Scientist: The target is a xylose isomerase-like TIM barrel domain-containing protein from a Verrucomicrobiota bacterium: MLDEIAAPHVGYWHDMGHIQIKENLGFLDHAEWLRTIAHRTIGCHMQDVNWPGQDHQPPFLGDMKLEPLTRLLPENCQIVWELSPRLSSEEVIQSRGIWKERFGE

The starting nanobody, numbered sequentially along its chain, is: QVQLVEYGGGSVQAGGYLRLSCVASGSTIRNYMLGWYRQAPGKERELVASIESGGIALYADSVKGRFTISRDNAKNTVYLQMNSLKPEDTAVYYCAALNERDLSKAYWGQGTQVTVSS

A model of the two together, with the target as the first chain:
């Protein structure tokens, strides 16, 4: 029954921080979730998390193993950064510099 | 405040099956992520299966293909169907609930013993 495997796509926006907090609380495996939902994923709210639940951190400056998780996103996934308004310009510039080094933009 | 009570534990021979249920009270589970955990003596508690509010389920590798988590929001109940049981599945099984609208609110049951003899 191939049609049950290929259920109609519903556009899923992955919240990197929300799911990481659920993993930190022991309720899922973040990588397994991304693999499971990949066929529905069209976008990502990108952020990092400081353990156990301080979200909206700049990518690569928090506690997440962000690069391998980000590489599980579908090829054409739209990425929108979800940062705390309290971050300094310095933190944002540093974070975007690391991002460019790892992903090329 | 949510209270969770597990049912359905017991003793069974290897290759057998059991169905656990966890009945919630104090709030509807509709907006909760639900999970089953287990803890064998001298070991850390481990996630067995979880199911988010929209019905998508995840499983530990050790139970994939053998266990099925499901939820019935109308009965305020989450289930774990455990097939092809092995002695290594022997543990106390706990139900847990995480409020998806407030990740600081998580609740745990008191557990039910599952014993699988060879």
């Amino acid at each position: 029954m191939l049609d049950e495997i290929a259920a109609p796509h519903v556009g899923y926006w992955h919240d990197m921080g929300h799911i990481q907090i659920k993993e930190n609380l022991g309720f899922l495996d973040h990588a397994e979730w991304l693999r499971t939902i990949a066929h529905r994923t069209i976008g990502c709210h990108m952020q990092d998390v400081n353990w156990p639940g301080q979200d909206h951190q700049p990518p690569f400056l928090g506690d997440m193993k962000l690069e391998p998780l980000t590489r599980l996103l579908p090829e054409n996934c739209q990425i929108v950064w979800e940062l705390s308004p309290r971050l300094s310009s310095e933190e944002v510039i540093q974070s975007r510099g690391i991002w460019k080094e790892r992903f090329g933009e | 405040q949510v209270q969770l009570v597990e049912y359905g534990g017991g003793s069974v021979q290897a290759g057998g099956y059991l169905r656990l249920s966890c009945v919630a009270s104090g709030s509807t589970i509709r907006n909760y992520m639900l999970g089953w955990y287990r803890q064998a003596p001298g070991k850390e508690r481990e996630l067995v299966a979880s199911i988010e509010s929209g019905g998508i389920a995840l499983y530990a590798d050790s139970v994939k293909g053998r266990f099925t988590i499901s939820r019935d929001n109308a009965k305020n109940t989450v289930y774990l169907q455990m097939n092809s049981l092995k002695p290594e599945d022997t543990a106390v099984y706990y139900c847990a609930a995480l409020n998806e609208r407030d990740l600081s609110k998580a609740y745990w049951g008191q557990g039910t013993q599952v014993t699988v003899s060879s």

Colleague: All structures and effects here are predictions and may not reflect real binding.

Scientist: Does the nanobody's Ser50→Pro + Leu58→Tyr variant bind more tightly?

Colleague: Yes, it is predicted to, and it becomes the parent. In CDR2, Pro50 loses serine's hydrogen bond to the target's Phe27 backbone. Tyr58 gives up leucine's contact with target Trp33, but its hydroxyl-bearing ring adds a hydrogen bond to the Asp29 backbone, which may compensate. Binder Tyr37 and Trp108 also settle against Phe27, while Lys64 loses its salt bridge to target Glu32.

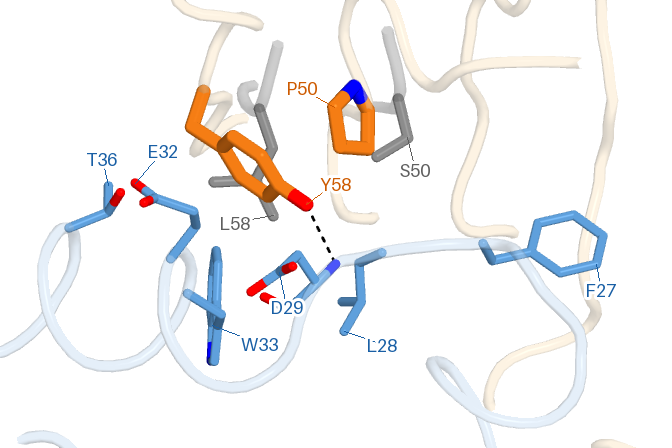
Ser50→Pro + Leu58→Tyr near target Phe27, Leu28, Asp29 and Glu32, with old side chains gray, new ones orange and target residues blue. Here and below, any dashes link polar atoms that lie close in one sampled model; the text goes by what most predictions agree on, which may be fewer bonds.

Scientist: How would you describe the impact of Glu52→Asp + Ala96→Gln + Leu103→Trp?

Colleague: Strongly negative, most likely, with no reliable pose predicted. Glu52 lies against target Trp33, while in CDR3 Ala96 touches target Phe27 and Leu103 meets His18, Ile21 and Lys22. The larger CDR3 side chains may crowd those surfaces.

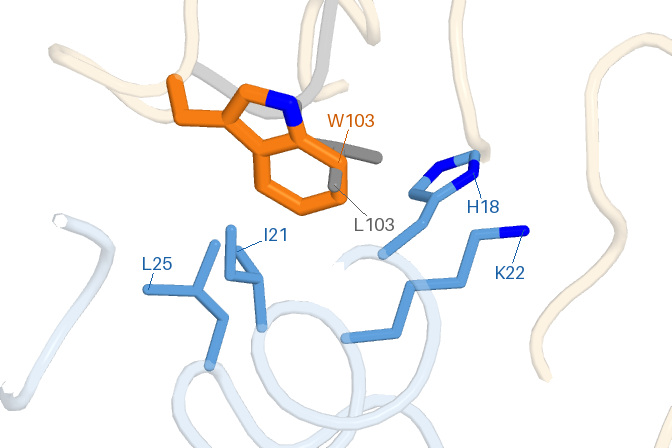
Leu103→Trp beside target His18, Ile21, Lys22 and Leu25.

Scientist: Does Leu34→Ile + Pro50→Ser + Glu52→Asp favour or disfavour binding?

Colleague: It heavily disfavours predicted binding, leaving no dependable complex. Leu34 in CDR1 has no steady contact, Pro50 only grazes target Phe27 and Leu28, and Glu52 touches Trp33. None can be singled out.

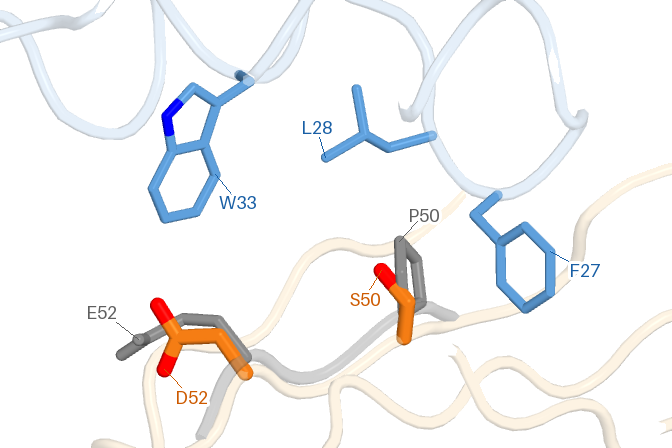
Pro50→Ser + Glu52→Asp, overlaid on the parent's pose, near target Phe27, Leu28 and Trp33.

Scientist: Does Arg30→Ser + Glu52→Asp + Ser104→Thr bind more tightly than the parent?

Colleague: Yes, in the prediction, so all three carry forward. The shorter Asp52 still rests on target Trp33, and positions 30 and 104 make no lasting contact before or after. The gain has no clear source, but aspartate is evidently tolerable here.

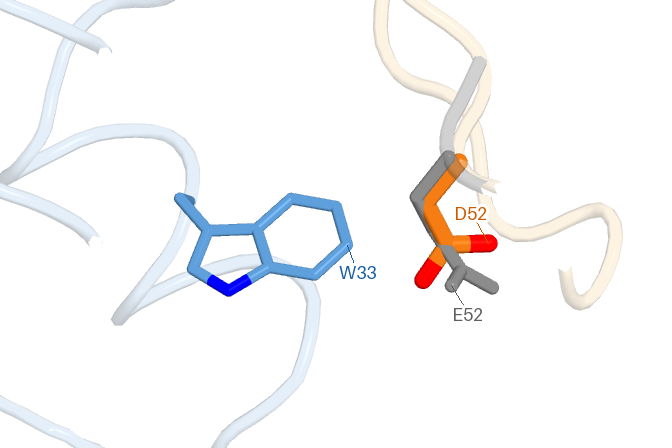
Glu52→Asp beside target Trp33.

Scientist: What impact does Thr28→Ser + Leu34→Ile + Pro50→Ser have?

Colleague: Very negative, most likely, with no convincing pose. Of these residues, only Pro50 steadily touches the target, now against Leu28, so losing its nonpolar ring may matter.

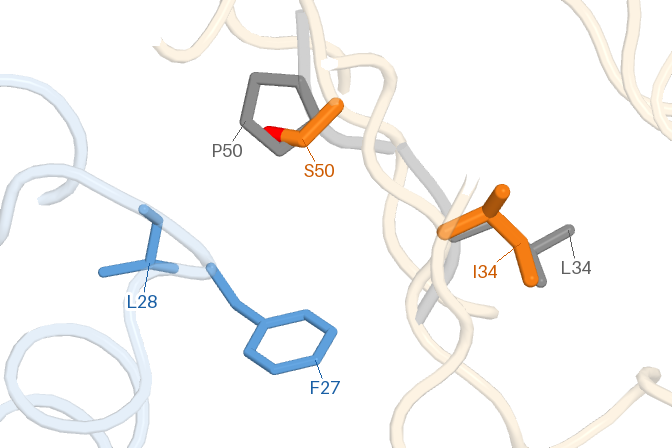
Leu34→Ile + Pro50→Ser, overlaid on the parent's pose, near target Phe27 and Leu28.

Scientist: Is binding favoured by just Thr28→Ser + Pro50→Ser?

Colleague: It is predicted to be strongly disfavoured. The pose is again uncertain, so that loss doesn't require Ile34. Pro50's contact with target Leu28 remains a suspect.

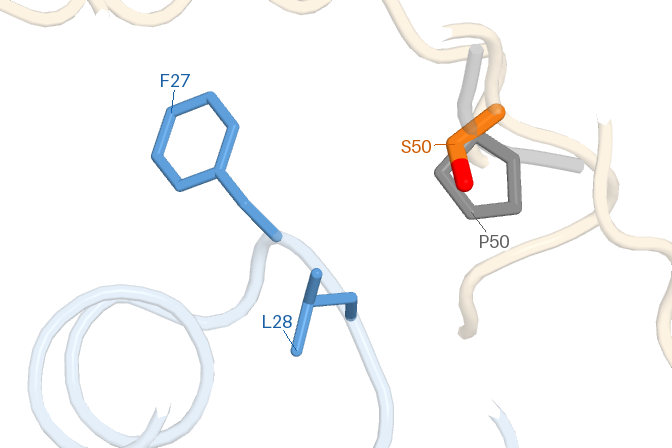
Pro50→Ser, overlaid on the parent's pose, beside target Phe27 and Leu28.

Scientist: Does Thr28→Ser + Lys105→Tyr bind more tightly?

Colleague: No; predicted binding is weaker. Neither position holds a target contact before or after, so the effect seems indirect. Binder Tyr37 and Trp108 leave target Phe27, and Tyr37's hydrogen bond moves from that residue's backbone to Gly26's.

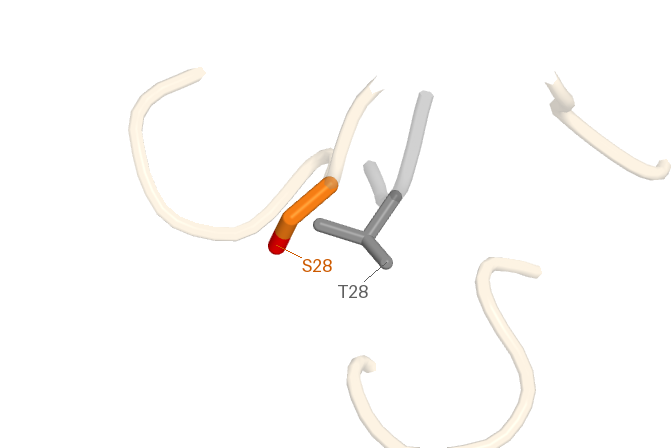
Thr28→Ser, with no target residue close enough to draw.

Scientist: How would you describe the impact of Thr28→Ser + Leu34→Ile?

Colleague: Negligible, most likely, and the parent stays. Both positions remain off the interface. Binder Tyr37 and Trp108 shift as before, while Met33 gains contact with target Trp33. Adding Pro50→Ser to this pair was very costly, which implicates serine in that setting.

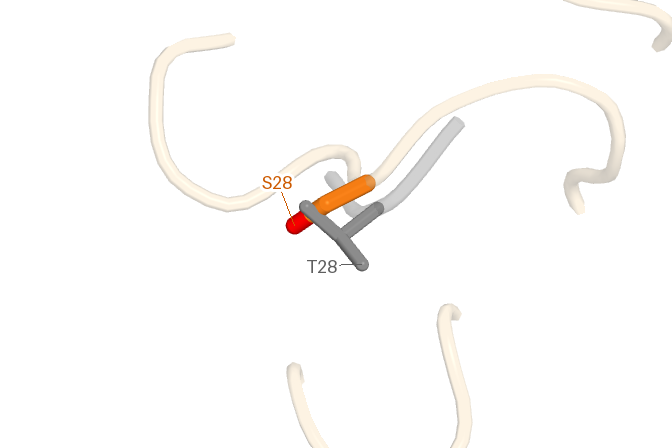
Thr28→Ser, without any target residue in drawing range.

Scientist: Does Leu34→Ile + Pro50→Ser favour or disfavour binding?

Colleague: It sharply disfavours modelled binding, and no trustworthy pose emerges. Ile34 was tolerated alongside proline, again pointing to the replacement of Pro50, which sits on target Leu28.

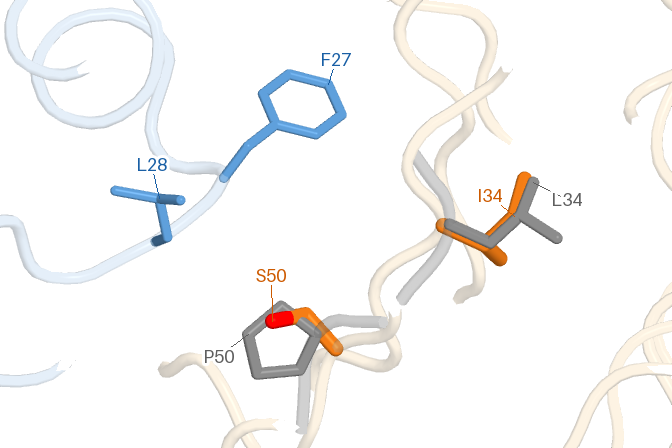
Leu34→Ile + Pro50→Ser, superimposed on the parent's pose, by target Phe27 and Leu28.

Scientist: Is Gly54→Gln + Lys105→Tyr a tighter binder than the parent?

Colleague: No; it is expected to be much weaker. Neither old nor new residues steadily touch the target. Binder Tyr37 and Trp108 again leave target Phe27, but that also happened in a neutral variant, so the contacts don't explain the drop.

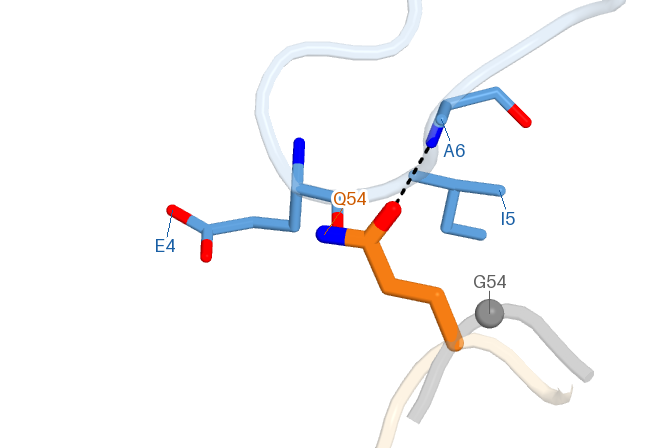
Gly54→Gln near target Glu4, Ile5 and Ala6.

Scientist: What is the impact of Leu34→Ile + Pro50→Ser + Gly54→Gln + Lys105→Tyr?

Colleague: Positive, most likely, and this becomes the parent. Ser50 trades proline's packing on target Leu28 for a hydrogen bond to the Phe27 backbone. Ile34 brushes Phe27, Gln54 grazes target Met1, and Tyr105 makes no steady contact. Binder Tyr37 moves to target Gly26 and Met33 reaches Trp33, though Tyr58 loses its hydrogen bond to Asp29. Two very unfavourable pairs succeed together, so serine's value apparently depends on its surroundings.

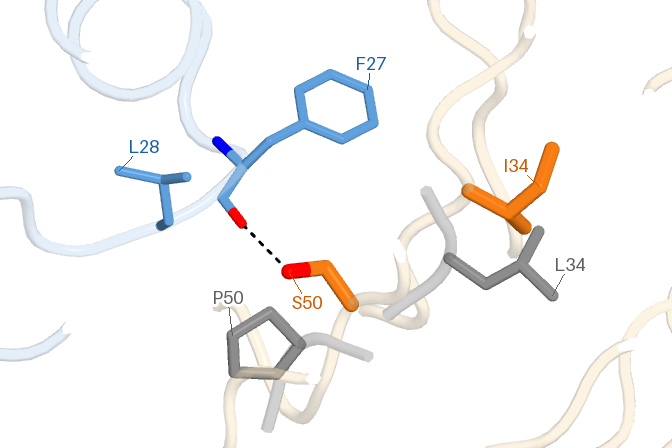
Leu34→Ile + Pro50→Ser beside target Phe27 and Leu28.

Scientist: Does Gln54→Asp + Asn99→Asp + Thr104→Tyr + Ala106→Gly favour binding?

Colleague: It strongly disfavours predicted binding, with no settled pose. Glycine removes the methyl group that Ala106 rests on target Phe27 and may loosen CDR3. Gln54 and Thr104 only skim the target and Asn99 has no steady contact, but added charge or bulk could contribute.

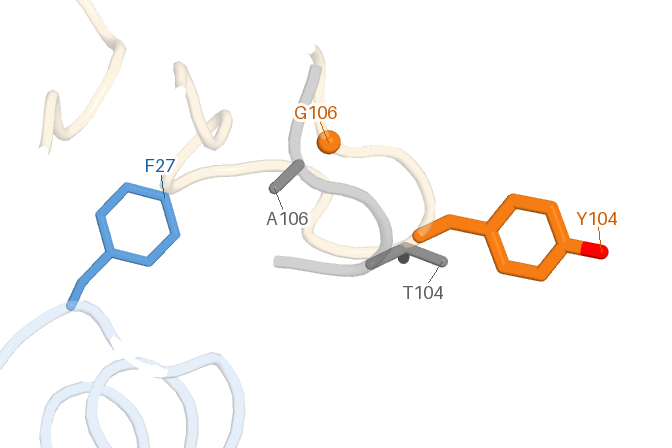
Thr104→Tyr + Ala106→Gly, overlaid on the parent's pose, near target Phe27.

Scientist: Does Ser50→Thr + Gly55→Asp + Ile56→Pro bind more tightly?

Colleague: No; modelled binding is far weaker and the placement unreliable. Ile56 covers the target's hydrophobic Tyr12, Trp33 and Ile37. Proline there, with neighbouring Gly55 replaced, could reshape CDR2, while threonine's extra methyl might disturb position 50's hydrogen bond.

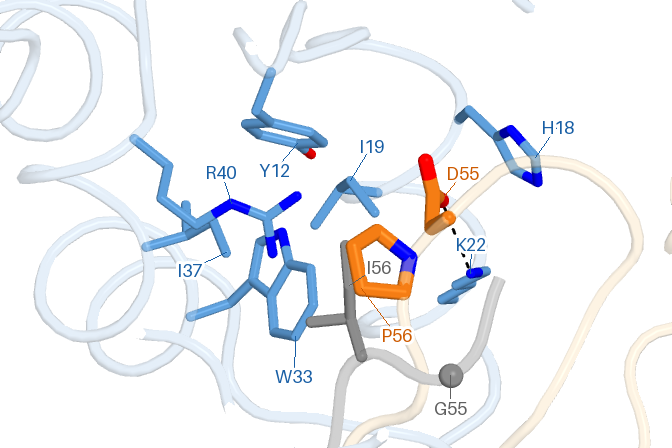
Gly55→Asp + Ile56→Pro near target Tyr12, Trp33 and Ile37.

Scientist: How would you describe the impact of Gly55→Leu + Ile56→Thr + Leu98→Val?

Colleague: Severely negative, most likely, without a credible pose. Threonine offers that hydrophobic patch less nonpolar surface, and valine may fall short of target Leu25 and Phe27, which Leu98 reaches. Gly55 has no steady contact, but its flexibility could matter.

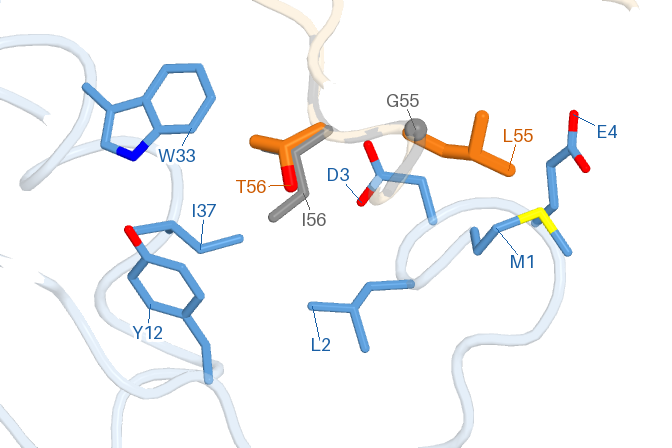
Gly55→Leu + Ile56→Thr, overlaid on the parent's pose, near target Tyr12, Trp33 and Ile37.

Scientist: Does Asp52→Gln + Leu98→Asn favour or disfavour binding?

Colleague: It greatly disfavours computed binding, and the pose becomes uncertain. Asparagine's polar amide seems a poor substitute for leucine against target Leu25 and Phe27, although changing Asp52 beside Trp33 may share the blame.

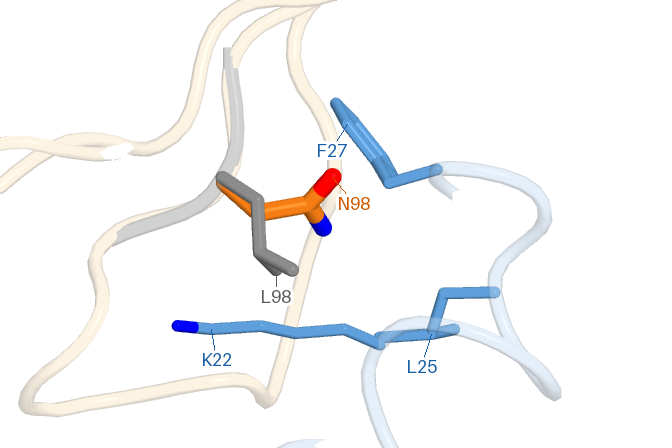
Leu98→Asn, overlaid on the parent's pose, near target Lys22, Leu25 and Phe27.

Scientist: Does Ser50→Asn + Glu100→Thr bind more tightly than the parent?

Colleague: No; binding is predicted to be much weaker, with no clear docking position. Threonine cannot reproduce Glu100's salt bridge with target Lys22, and asparagine may be too large where Ser50 bonds to the Phe27 backbone.

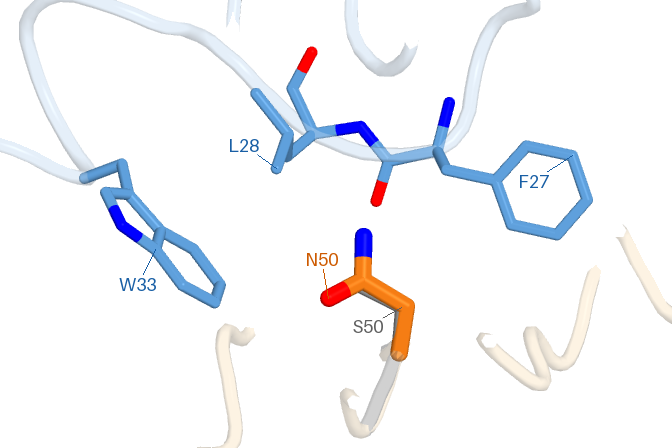
Ser50→Asn, overlaid on the parent's pose, near target Phe27, Leu28 and Trp33.

Scientist: What impact does Asp52→Tyr + Ser53→Phe + Thr104→Leu have?

Colleague: Markedly negative, most likely, with no dependable pose. Asp52 already meets target Trp33, so aromatic rings there and at the previously uninvolved position 53 may overcrowd CDR2. Thr104 only brushes target Leu25, and leucine's effect is unclear.

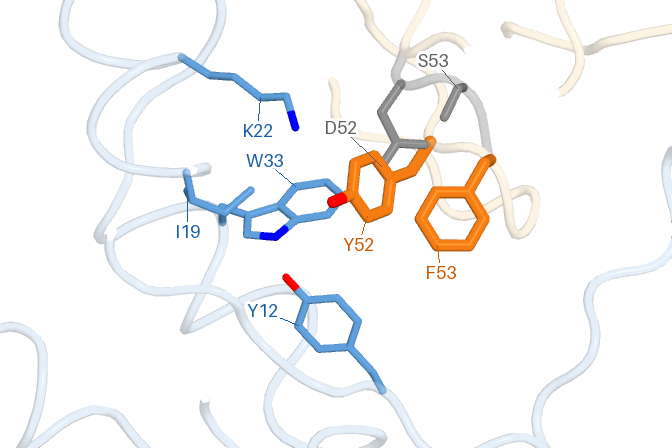
Asp52→Tyr + Ser53→Phe near target Tyr12, Ile19, Lys22 and Trp33.

Scientist: Is binding favoured by Met33→Val + Ala96→Val + Thr104→Phe?

Colleague: It is expected to be heavily disfavoured, and the complex is poorly defined. Flexible Met33 spans target Lys22, Phe27, Leu28 and Trp33, a reach valine probably lacks. Extra bulk at 96 and 104 might also crowd target Phe27 and Leu25.

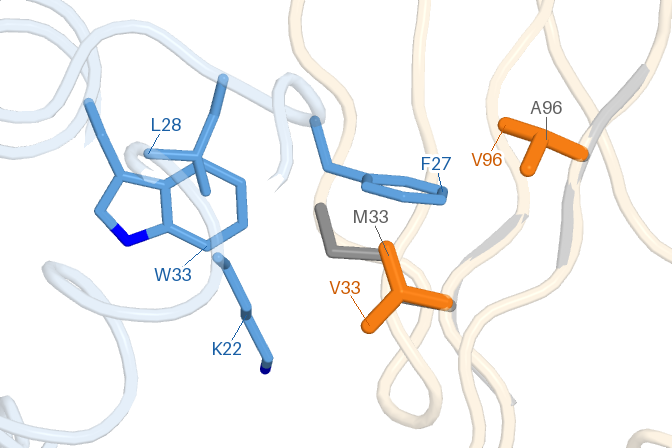
Met33→Val + Ala96→Val, overlaid on the parent's pose, near target Lys22, Phe27, Leu28 and Trp33.

Scientist: Which design is best overall?

Colleague: The one carrying Arg30→Ser + Leu34→Ile + Glu52→Asp + Gly54→Gln + Leu58→Tyr + Ser104→Thr + Lys105→Tyr, with serine restored at 50. It is predicted to bind far better than the start, with moderate confidence in its interface: QVQLVEYGGGSVQAGGYLRLSCVASGSTISNYMIGWYRQAPGKERELVASIDSQGIAYYADSVKGRFTISRDNAKNTVYLQMNSLKPEDTAVYYCAALNERDLTYAYWGQGTQVTVSS

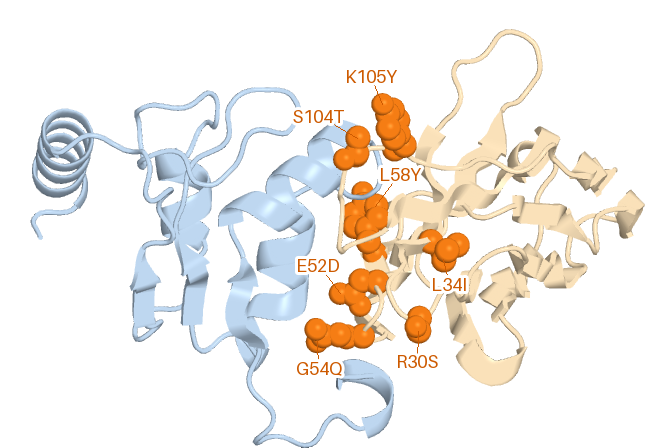
The final complex, with the target pale blue, the binder pale orange and side chains differing from the start as orange spheres.

Scientist: What does this target want from a binder?

Colleague: The predictions favour nonpolar cover for its Leu25–Leu28 loop, supplied by binder Met33, Leu47 and Leu98, with small alanines at 96 and 106. Binder Ser50 and Tyr37 hydrogen-bond to that loop's backbone. Around target Trp33, they favour Asp52, hydrophobic Ile56 and aromatic Tyr58, while binder Leu103 covers the helix bearing His18, Ile21 and Lys22. Binder Glu100 and Lys64 pair with target Lys22 and Glu32, although binder Asp61 puts a like charge near Glu32.

They argue against shortening the hydrophobic contacts or making them polar, adding bulk at 52, 96 or 103, and removing Glu100's charge. Those cautions come from combined substitutions, so individual blame is uncertain, and position 50 shows that a residue's predicted value can reverse with changes elsewhere.